# Tuning an antibody Fv against a 2'-5' RNA ligase

A binder for this site on a Clostridiaceae 2'-5' RNA ligase faces a mixed chemical problem. Aromatic rings and prolines lie among acidic and basic side chains, so covering the greasy patches also means finding partners for nearby charges. All structures and binding outcomes here are computed, not measured.

Target sequence: MKYYLVALFDKDSYSFVESIQKNICKKYKLYRKLPVLHITLEVIDDPDIDKLDKIVSDVMKPYKRFRVELNGVICFDPPYKSVNLKVENKGYITRLVRHINENLKIHHFKVREDINNWDLHVSLASTNYAIRKWSTDEYRIACENTRNANPKKVARIDRLELWKPINNKKTMTVKSFSLKEY

Starting Fv: VH: QVQLVQSGAEVKKPGSSVKVSCKASGGDTDNLRIGWVRQAPGQGLEWVGSVNISRLKTNYARKFQGRVTITADKSSNIAYMELTSLRFEDTAVYYCARVGRLAGSHGLSPPSQVFYVWGQGTTVTVSS VL: QSALTQPPSASGSPGQSVTISCTGTYNDFGDDYTVSWYQQHAGKVPKLMIFENNQRLSGVPDRFSGSKSGNTASLTVSGLQAEDEADYYCSSFEWTSSENVFGGGTKLTVL

In silico complex, binder last:
Amino acid sequence: MKYYLVALFDKDSYSFVESIQKNICKKYKLYRKLPVLHITLEVIDDPDIDKLDKIVSDVMKPYKRFRVELNGVICFDPPYKSVNLKVENKGYITRLVRHINENLKIHHFKVREDINNWDLHVSLASTNYAIRKWSTDEYRIACENTRNANPKKVARIDRLELWKPINNKKTMTVKSFSLKEY
Amino acid sequence: QVQLVQSGAEVKKPGSSVKVSCKASGGDTDNLRIGWVRQAPGQGLEWVGSVNISRLKTNYARKFQGRVTITADKSSNIAYMELTSLRFEDTAVYYCARVGRLAGSHGLSPPSQVFYVWGQGTTVTVSS
Amino acid sequence: QSALTQPPSASGSPGQSVTISCTGTYNDFGDDYTVSWYQQHAGKVPKLMIFENNQRLSGVPDRFSGSKSGNTASLTVSGLQAEDEADYYCSSFEWTSSENVFGGGTKLTVL
Repeated sequence: MKYYLVALFDKDSYSFVESIQKNICKKYKLYRKLPVLHITLEVIDDPDIDKLDKIVSDVMKPYKRFRVELNGVICFDPPYKSVNLKVENKGYITRLVRHINENLKIHHFKVREDINNWDLHVSLASTNYAIRKWSTDEYRIACENTRNANPKKVARIDRLELWKPINNKKTMTVKSFSLKEY
Repeated sequence: QVQLVQSGAEVKKPGSSVKVSCKASGGDTDNLRIGWVRQAPGQGLEWVGSVNISRLKTNYARKFQGRVTITADKSSNIAYMELTSLRFEDTAVYYCARVGRLAGSHGLSPPSQVFYVWGQGTTVTVSS
Repeated sequence: QSALTQPPSASGSPGQSVTISCTGTYNDFGDDYTVSWYQQHAGKVPKLMIFENNQRLSGVPDRFSGSKSGNTASLTVSGLQAEDEADYYCSSFEWTSSENVFGGGTKLTVL
């Protein structure tokens, strides 16, 4: 089973991103319930959860609540047809992603290879788990409109969570890692 | 719509090198990734390596590591594959293809890649 | 040893259904990887047909369907037509090593 280590926004930052998500997803009727907005930091195959918890907690000790720069749009081309906010690959988030990946590899976890070749993003809309598969034309229009809006925000991350690959807010979170204010 | 156009056929001697080009045009080329796949006569498909043209990041199949170099020119959207120390068994059609990539976001599939737009192929013949 | 194992050939008469298998040798072939399918007519370039196990690419007829159960993926072609005669390749991406793997291919003959 694959687990997802994700960064989550504070309330105000979440509201900004959610307004963009709602505009796209409701216009094209893609979801019955909107997916939880997040930044995926790592994907782990069949982890020892208790060992993973200890490693991630230790890596996070020097990290406090931090900012990420949301700067425009990444649209993944067909076949996936997804519209995403670009997360700038700099600052604390870049170091955190690298440190987590390196420490998990040293402890023989199955994680992503070539971590520097993975784009940081917030998924706004995609065909995966959607109740309706949008057309290529709808996707291109949505991508172009979102690019022309050129969304920008300095958003705040206040916690990490480890998720199961299920779309159920009550049961998807396995572990939670709060970030300190100071 | 993205289109991929490759350089022409090549005839090479054993021990020499070949460099094949792949130009991407049309459509959205932001974050463009190109993979190289070869097919020897009467044989199946075999991945050689890939490049992210926008980031200039490469990765190679283990079988070809040490003999293949993949490069790109970001300003022209051209990817190159150079194969050195050519052998008779390197005789093949060499395809470039646009890589579609799924990063493994939550609620979704594992990280995955596909080759969804293909160039016309470049025949490389190694003969003495 | 990595391999996606396909039968070297398959055949069927027009109107019949044919299933082509793709069996992984990785321990994690089950839920940990997704499979894609490519069609290649003789002398032509490969064409992506199915991705994410069962998602048809836009423009692919719905008589092509994909599935995956355990370590075996399947491509089913129903209502077989003469133009379905081609080579079919399964493929997967091993994301923990960044390796793209193809099956050996299956030559589908329409009788």

Numbering runs sequentially along each chain. Antibody residues are labelled VH or VL, and all others belong to the target. Each variant is compared with the parent sequence, the best design so far, and its mutations are dropped unless it becomes the new parent.

1. VH p.Gly100Arg + VL p.Phe51Leu is predicted to weaken binding sharply. In the parent, VH Gly100 grazes Tyr80, while the framework residue VL Phe51 rests against Pro79 and Tyr80. The variant has no reliable pose, so crowding by arginine and loss of the aromatic ring are only possible explanations.

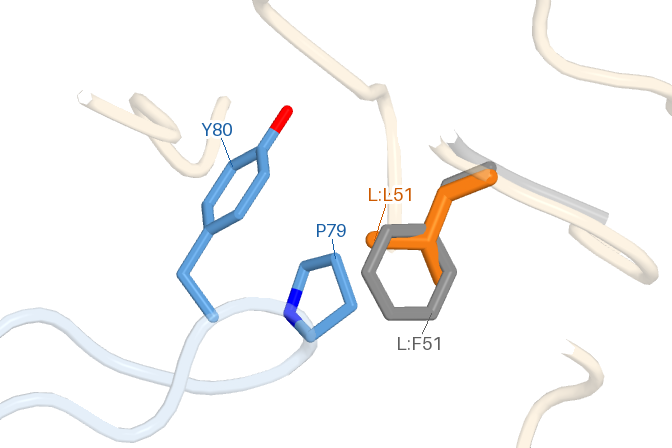
VL p.Phe51Leu overlaid on the parent pose beside Pro79 and Tyr80, with the old side chain gray, the new one orange and target residues blue. Throughout, dashed lines are the polar contacts of just the one model drawn; the text goes by what most predictions agree on, which may be fewer bonds.

2. With VH p.Lys57Asn + VL p.Trp95Phe, predicted affinity rises, and the variant becomes the parent sequence. VH Asn57 lies against Asn117 as lysine did. VL Phe95 gives up tryptophan's contact with Asp45 but keeps Lys2, Val43, Val111, Arg112 and a backbone hydrogen bond with Glu113. The smaller ring appears sufficient, though the contacts do not explain the gain.

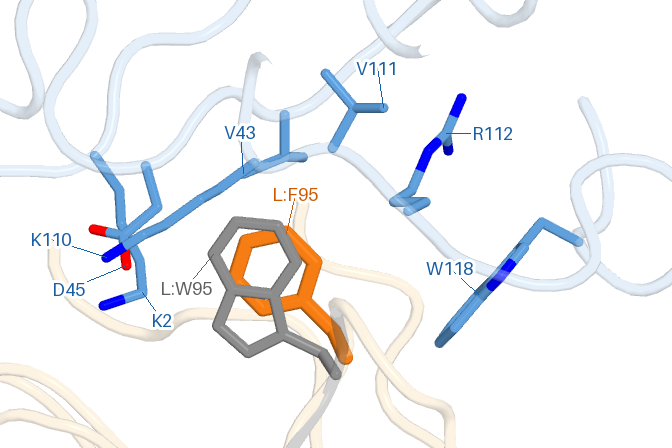
VL p.Trp95Phe among Lys2, Val43, Asp45, Val111 and Arg112.

3. VH p.Arg101Ser + VL p.Tyr26Ser is computed to be favorable, and both mutations carry forward. VH Arg101 lay against Asn117 and Trp118 and hydrogen-bonded to the Asn117 backbone; serine only skims the target. VL position 26 loses a faint contact with Asp46. Meanwhile, VH Asn57 and VH Asn59 gain hydrogen bonds to Asp114 and Asn117, respectively, so trimming bulk may let neighboring loops settle differently.

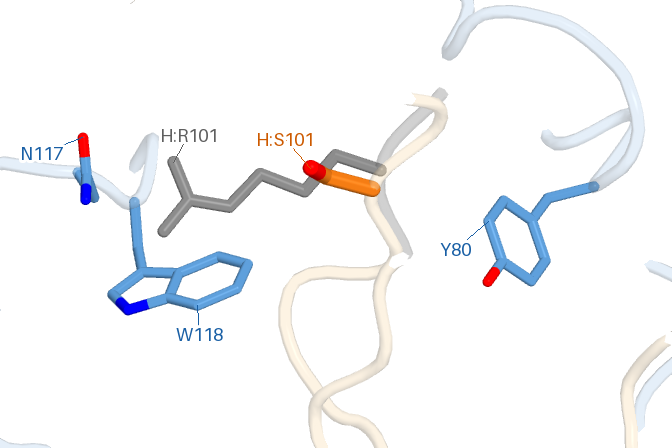
VH p.Arg101Ser near Tyr80, Asn117 and Trp118.

4. For VH p.Asn59Tyr + VL p.Phe95Asp, predicted affinity falls steeply. No dependable pose emerges. The mutations remove an amide that hydrogen-bonds to Asp114 and Asn117 and a ring that covers Val43 and Val111. A carboxylate would plausibly suit those valines poorly, but either change could be responsible.

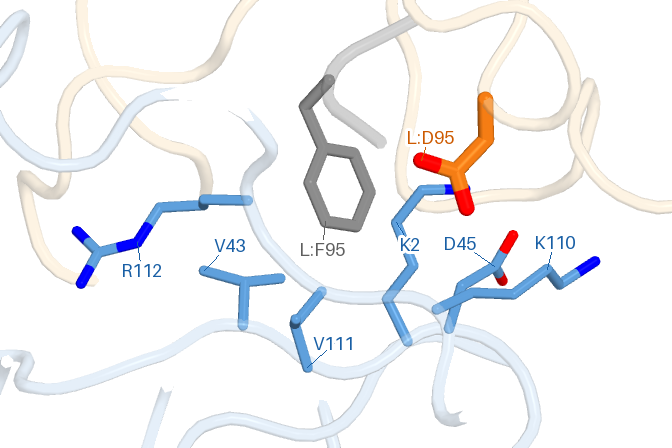
VL p.Phe95Asp overlaid on the parent pose near Lys2, Val43, Val111 and Arg112.

5. VL p.Asp32Trp + VL p.Phe51Met is computed to be strongly unfavorable. VL Asp32 forms a salt bridge with Lys2, which tryptophan cannot reproduce, and methionine lacks the flat face that VL Phe51 offers Pro79 and Tyr80. The pose is too uncertain to show what the replacements touch.

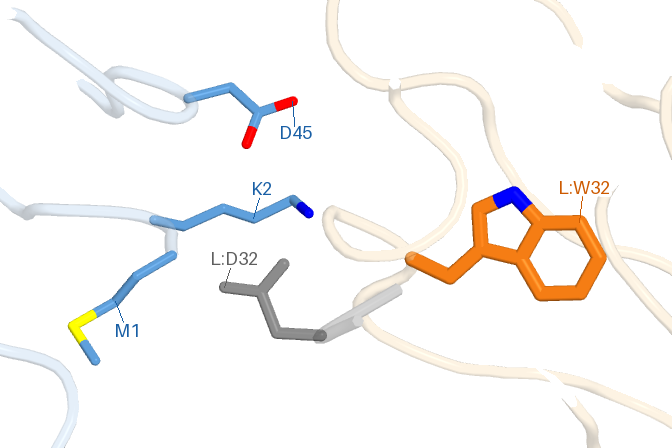
VL p.Asp32Trp overlaid on the parent pose beside Met1, Lys2 and Asp45.

6. VH p.Leu102Val + VL p.Phe95Pro is predicted to weaken binding greatly. VH Val102 still meets Tyr80, as leucine did. VL Pro95 touches Lys2 and Trp118 but loses Val43, Val111, Arg112 and the Glu113 hydrogen bond. Proline's short reach and constrained backbone make it the likelier cause.

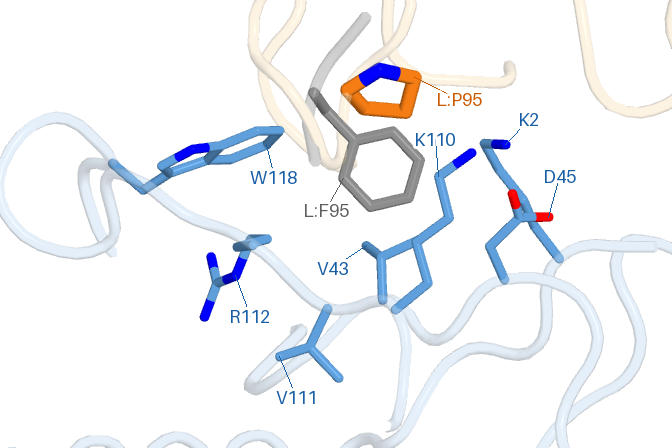
VL p.Phe95Pro with Lys2, Val43, Val111, Arg112 and Trp118.

7. With VH p.Ala103Val + VH p.His106Gly, predicted affinity rises, giving a new parent sequence. VH Val103 keeps alanine's contact with Trp118 and adds a backbone hydrogen bond to His121. VH Gly106 trades histidine's packing against Tyr4, His38 and Trp163 for a backbone hydrogen bond to His38. VH Ser109 and VH Ser112 also gain hydrogen bonds, to Tyr4 and Tyr80 respectively, suggesting that CDR-H3 seats better as a whole.

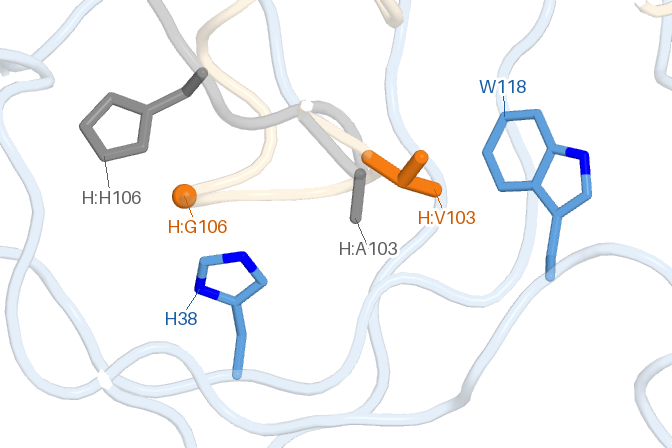
VH p.Ala103Val + VH p.His106Gly near His38 and Trp118, with the old binder overlaid on the new pose.

8. VH p.Gly104Leu + VH p.Pro111Met is computed to be unfavorable. VH Leu104 reaches Tyr4 but lacks glycine's backbone hydrogen bond to Thr40. VH Met111 keeps proline's contact with Val43 while exchanging Trp118 for Lys2, and VH Val103 also leaves Trp118. Glycine and proline may be holding the loop in a useful shape.

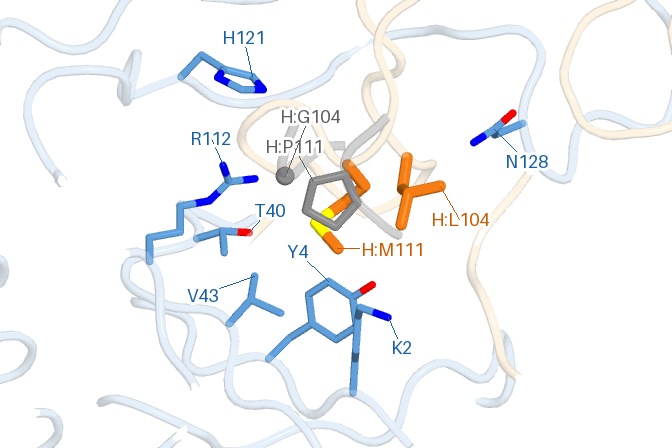
VH p.Gly104Leu + VH p.Pro111Met near Lys2, Tyr4, Thr40 and Val43.

9. Under VL p.Asp32Ala + VL p.Phe95Trp, predicted affinity falls. Alanine gives up the salt bridge and hydrogen bond to Lys2. The restored tryptophan covers much the same patch as phenylalanine but also misses Lys2. Losing hold of this lysine seems to outweigh removing an acid from beside Asp45.

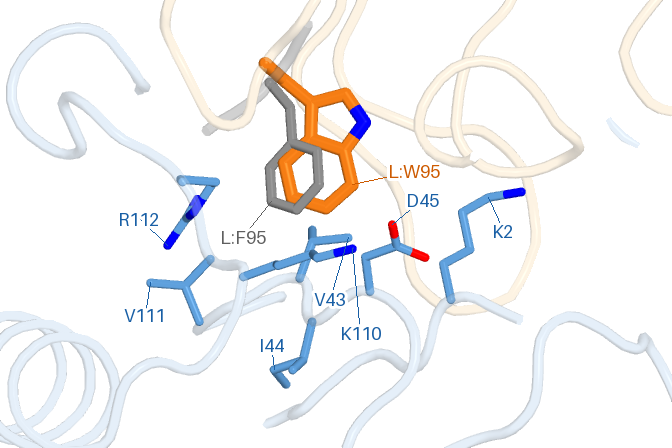
VL p.Phe95Trp among Lys2, Val43, Asp45, Val111 and Arg112.

10. VL p.Asp32Asn + VL p.Thr96Lys is predicted to weaken binding substantially. VL Asn32 hydrogen-bonds to Lys2 and Asp45 but cannot form the salt bridge. VL Lys96 retains threonine's contacts with Lys110, Val111 and Glu113, while bringing a positive charge toward Lys110. Both mutations make the binder less negative beside target lysines, a possible source of the penalty.

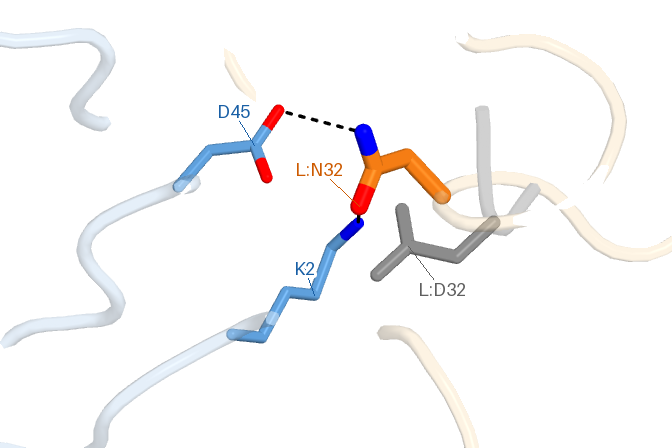
VL p.Asp32Asn beside Lys2 and Asp45, with the old binder overlaid on the new pose.

11. VH p.Asn57Pro + VH p.Ser112Asp leaves predicted affinity essentially unchanged, so the parent stays. Proline drops VH Asn57's hydrogen bond to the Asn116 backbone, while aspartate preserves VH Ser112's bond to Tyr80. Both positions appear tolerant, although opposing effects could cancel.

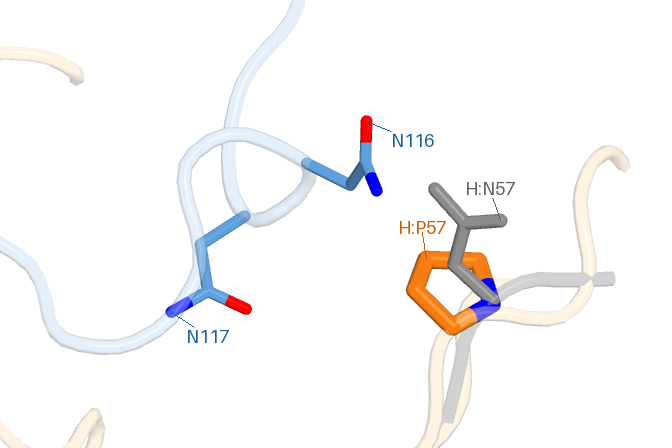
VH p.Asn57Pro next to Asn116 and Asn117.

12. With VH p.Arg33Ala + VH p.Leu108Val, predicted affinity falls. VH Arg33 only brushes Asn117 in this parent, and alanine makes no lasting contact. VH Leu108 lies against Tyr129 and Asn167, with a backbone hydrogen bond to Tyr129; valine instead meets Tyr4, Trp163 and Pro165. The shorter, branched side chain may draw the loop away from Tyr129.

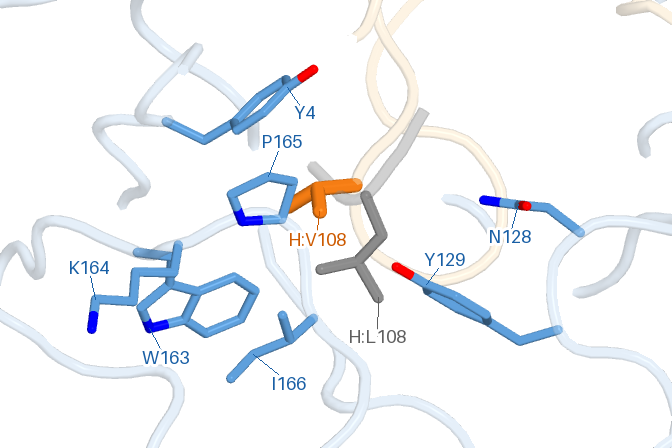
VH p.Leu108Val among Tyr4, Tyr129, Trp163 and Pro165.

13. VH p.Leu102Phe + VH p.Tyr116Met is computed to be highly unfavorable. VH Phe102 adds Phe76 to leucine's Tyr80 contact. VH Met116 stays against Pro78 and Pro79 but loses tyrosine's packing and hydrogen bond with Asp77. Tyrosine probably suits this spot because it offers both a ring for the prolines and a hydroxyl for the acid, though crowding at VH position 102 could also contribute.

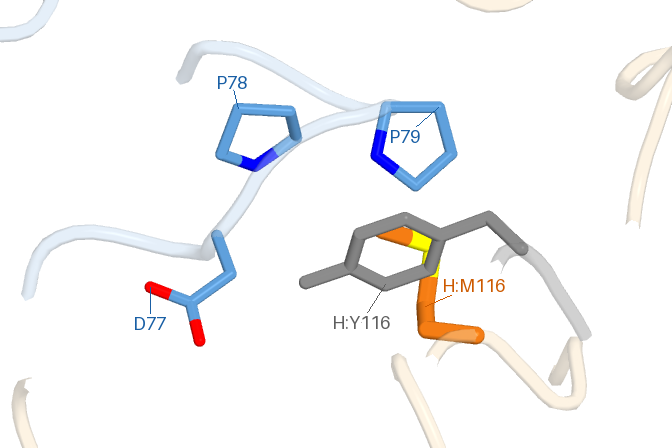
VH p.Tyr116Met against Asp77, Pro78 and Pro79.

14. For VH p.Gly106Phe + VH p.Pro110Met, predicted affinity falls sharply. VH Phe106 loses glycine's hydrogen bond to His38 and merely grazes Thr40. VH Met110 presses on Lys2, which proline only skimmed, while VL Phe29 loses its backbone hydrogen bond to that lysine. The added bulk may disturb both loops.

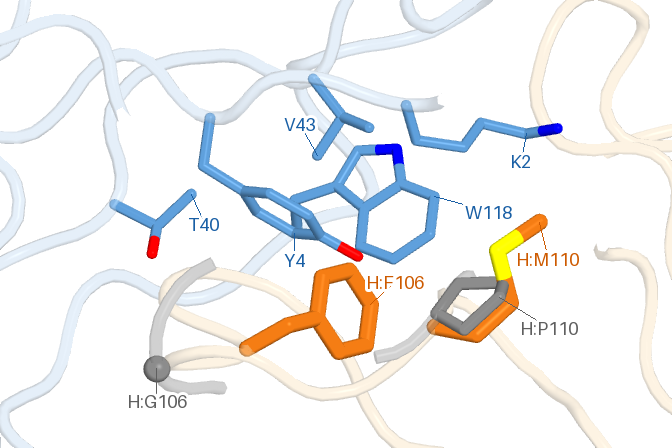
VH p.Gly106Phe + VH p.Pro110Met near Lys2, Tyr4 and Thr40, with the old binder overlaid on the new pose.

15. VH p.Asn57Phe + VL p.Asp32Thr is predicted to weaken binding. VH Phe57 spreads over Asp114, Asn116 and Asn117 but forfeits the hydrogen bond to Asn116. VL Thr32 hydrogen-bonds to Lys2 and Asp45, with no salt bridge. As with asparagine, neutral hydrogen bonds seem an incomplete substitute for the charge.

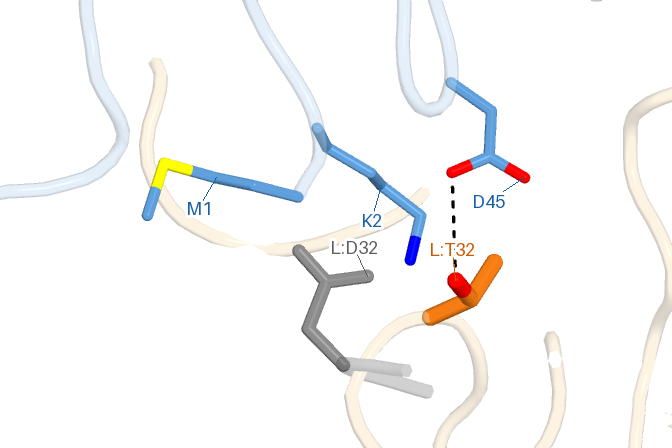
VL p.Asp32Thr beside Met1, Lys2 and Asp45.

16. VH p.Ser101Leu + VH p.Gly106Tyr is computed to be unfavorable. Leucine, like serine, makes only glancing contact. VH Tyr106 keeps the backbone hydrogen bond to His38 and adds packing against Pro35 and His38, while VL Phe29 loses its bond to Lys2. The local contacts offer no clear reason for the decline.

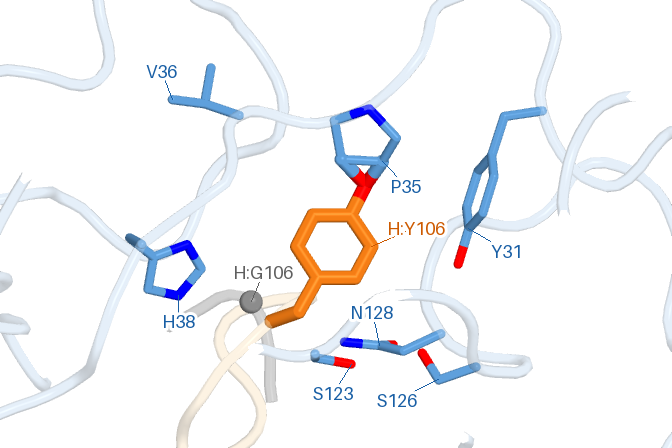
VH p.Gly106Tyr near Pro35, Val36 and His38.

17. With VH p.Leu108Tyr + VL p.Asn27Ser, predicted affinity holds about steady, and the parent is retained. VH Tyr108 keeps leucine's packing on Tyr129, extends to Pro35, His38 and Trp163, and hydrogen-bonds to the Val36 backbone. VH Ser109 loses its bond to Asn128, perhaps offsetting those additions. Either residue at VL position 27 scarcely reaches Lys110.

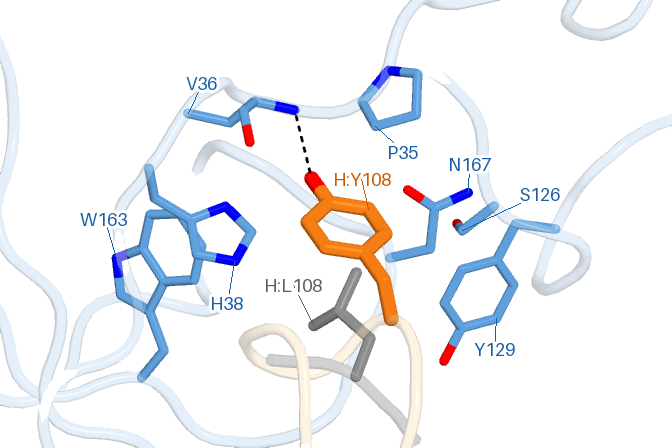
VH p.Leu108Tyr among Pro35, Val36, His38, Tyr129 and Trp163.

The best design overall is variant 7, which has a confidently modelled interface and is predicted to bind far better than the start. It carries VH p.Lys57Asn + VH p.Arg101Ser + VH p.Ala103Val + VH p.His106Gly + VL p.Tyr26Ser + VL p.Trp95Phe.

Final Fv: VH: QVQLVQSGAEVKKPGSSVKVSCKASGGDTDNLRIGWVRQAPGQGLEWVGSVNISRLNTNYARKFQGRVTITADKSSNIAYMELTSLRFEDTAVYYCARVGSLVGSGGLSPPSQVFYVWGQGTTVTVSS VL: QSALTQPPSASGSPGQSVTISCTGTSNDFGDDYTVSWYQQHAGKVPKLMIFENNQRLSGVPDRFSGSKSGNTASLTVSGLQAEDEADYYCSSFEFTSSENVFGGGTKLTVL

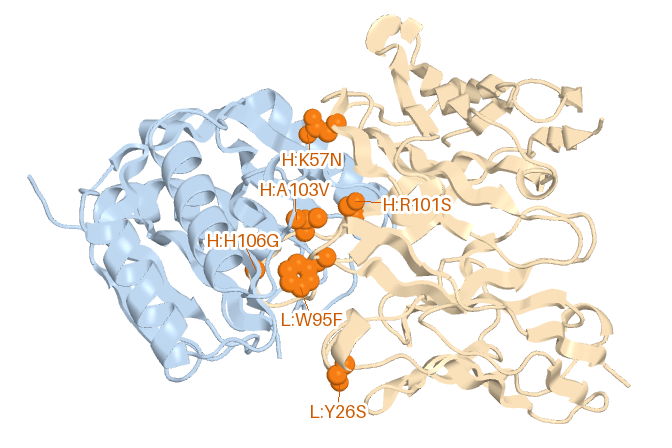
The final complex, with the target pale blue, the binder pale orange and side chains that differ from the start as orange spheres.

Because every variant pairs two mutations, preferences at single positions remain inferences. The predictions favor a CDR-H3 that hydrogen-bonds through its backbone, with glycines at VH 104 and 106 reaching Thr40 and His38. They also favor a small residue at VH 101, valine at VH 103 against Trp118, and prolines at VH 110 and 111. At VH 108, leucine or tyrosine maintains packing on Tyr129.

The stretch from Asp77 to Tyr80 appears to want VH Tyr116, VL Phe51 and VH Leu102. Around Lys2, the preferred pair is an acid at VL 32, despite nearby Asp45, and phenylalanine at VL 95 over Val43 and Val111. Salt bridges from VH Asp28 and VH Asp30 to Arg147, VH Arg55 to Asp119 and VH Arg98 to Asp77 add to the modelled interface, though no variant tests them.

The predictions argue against putting bulk on the CDR-H3 glycines, neutralizing VL Asp32, adding positive charge beside Lys110, or removing the aromatic rings at VL 51, VL 95 and VH 116.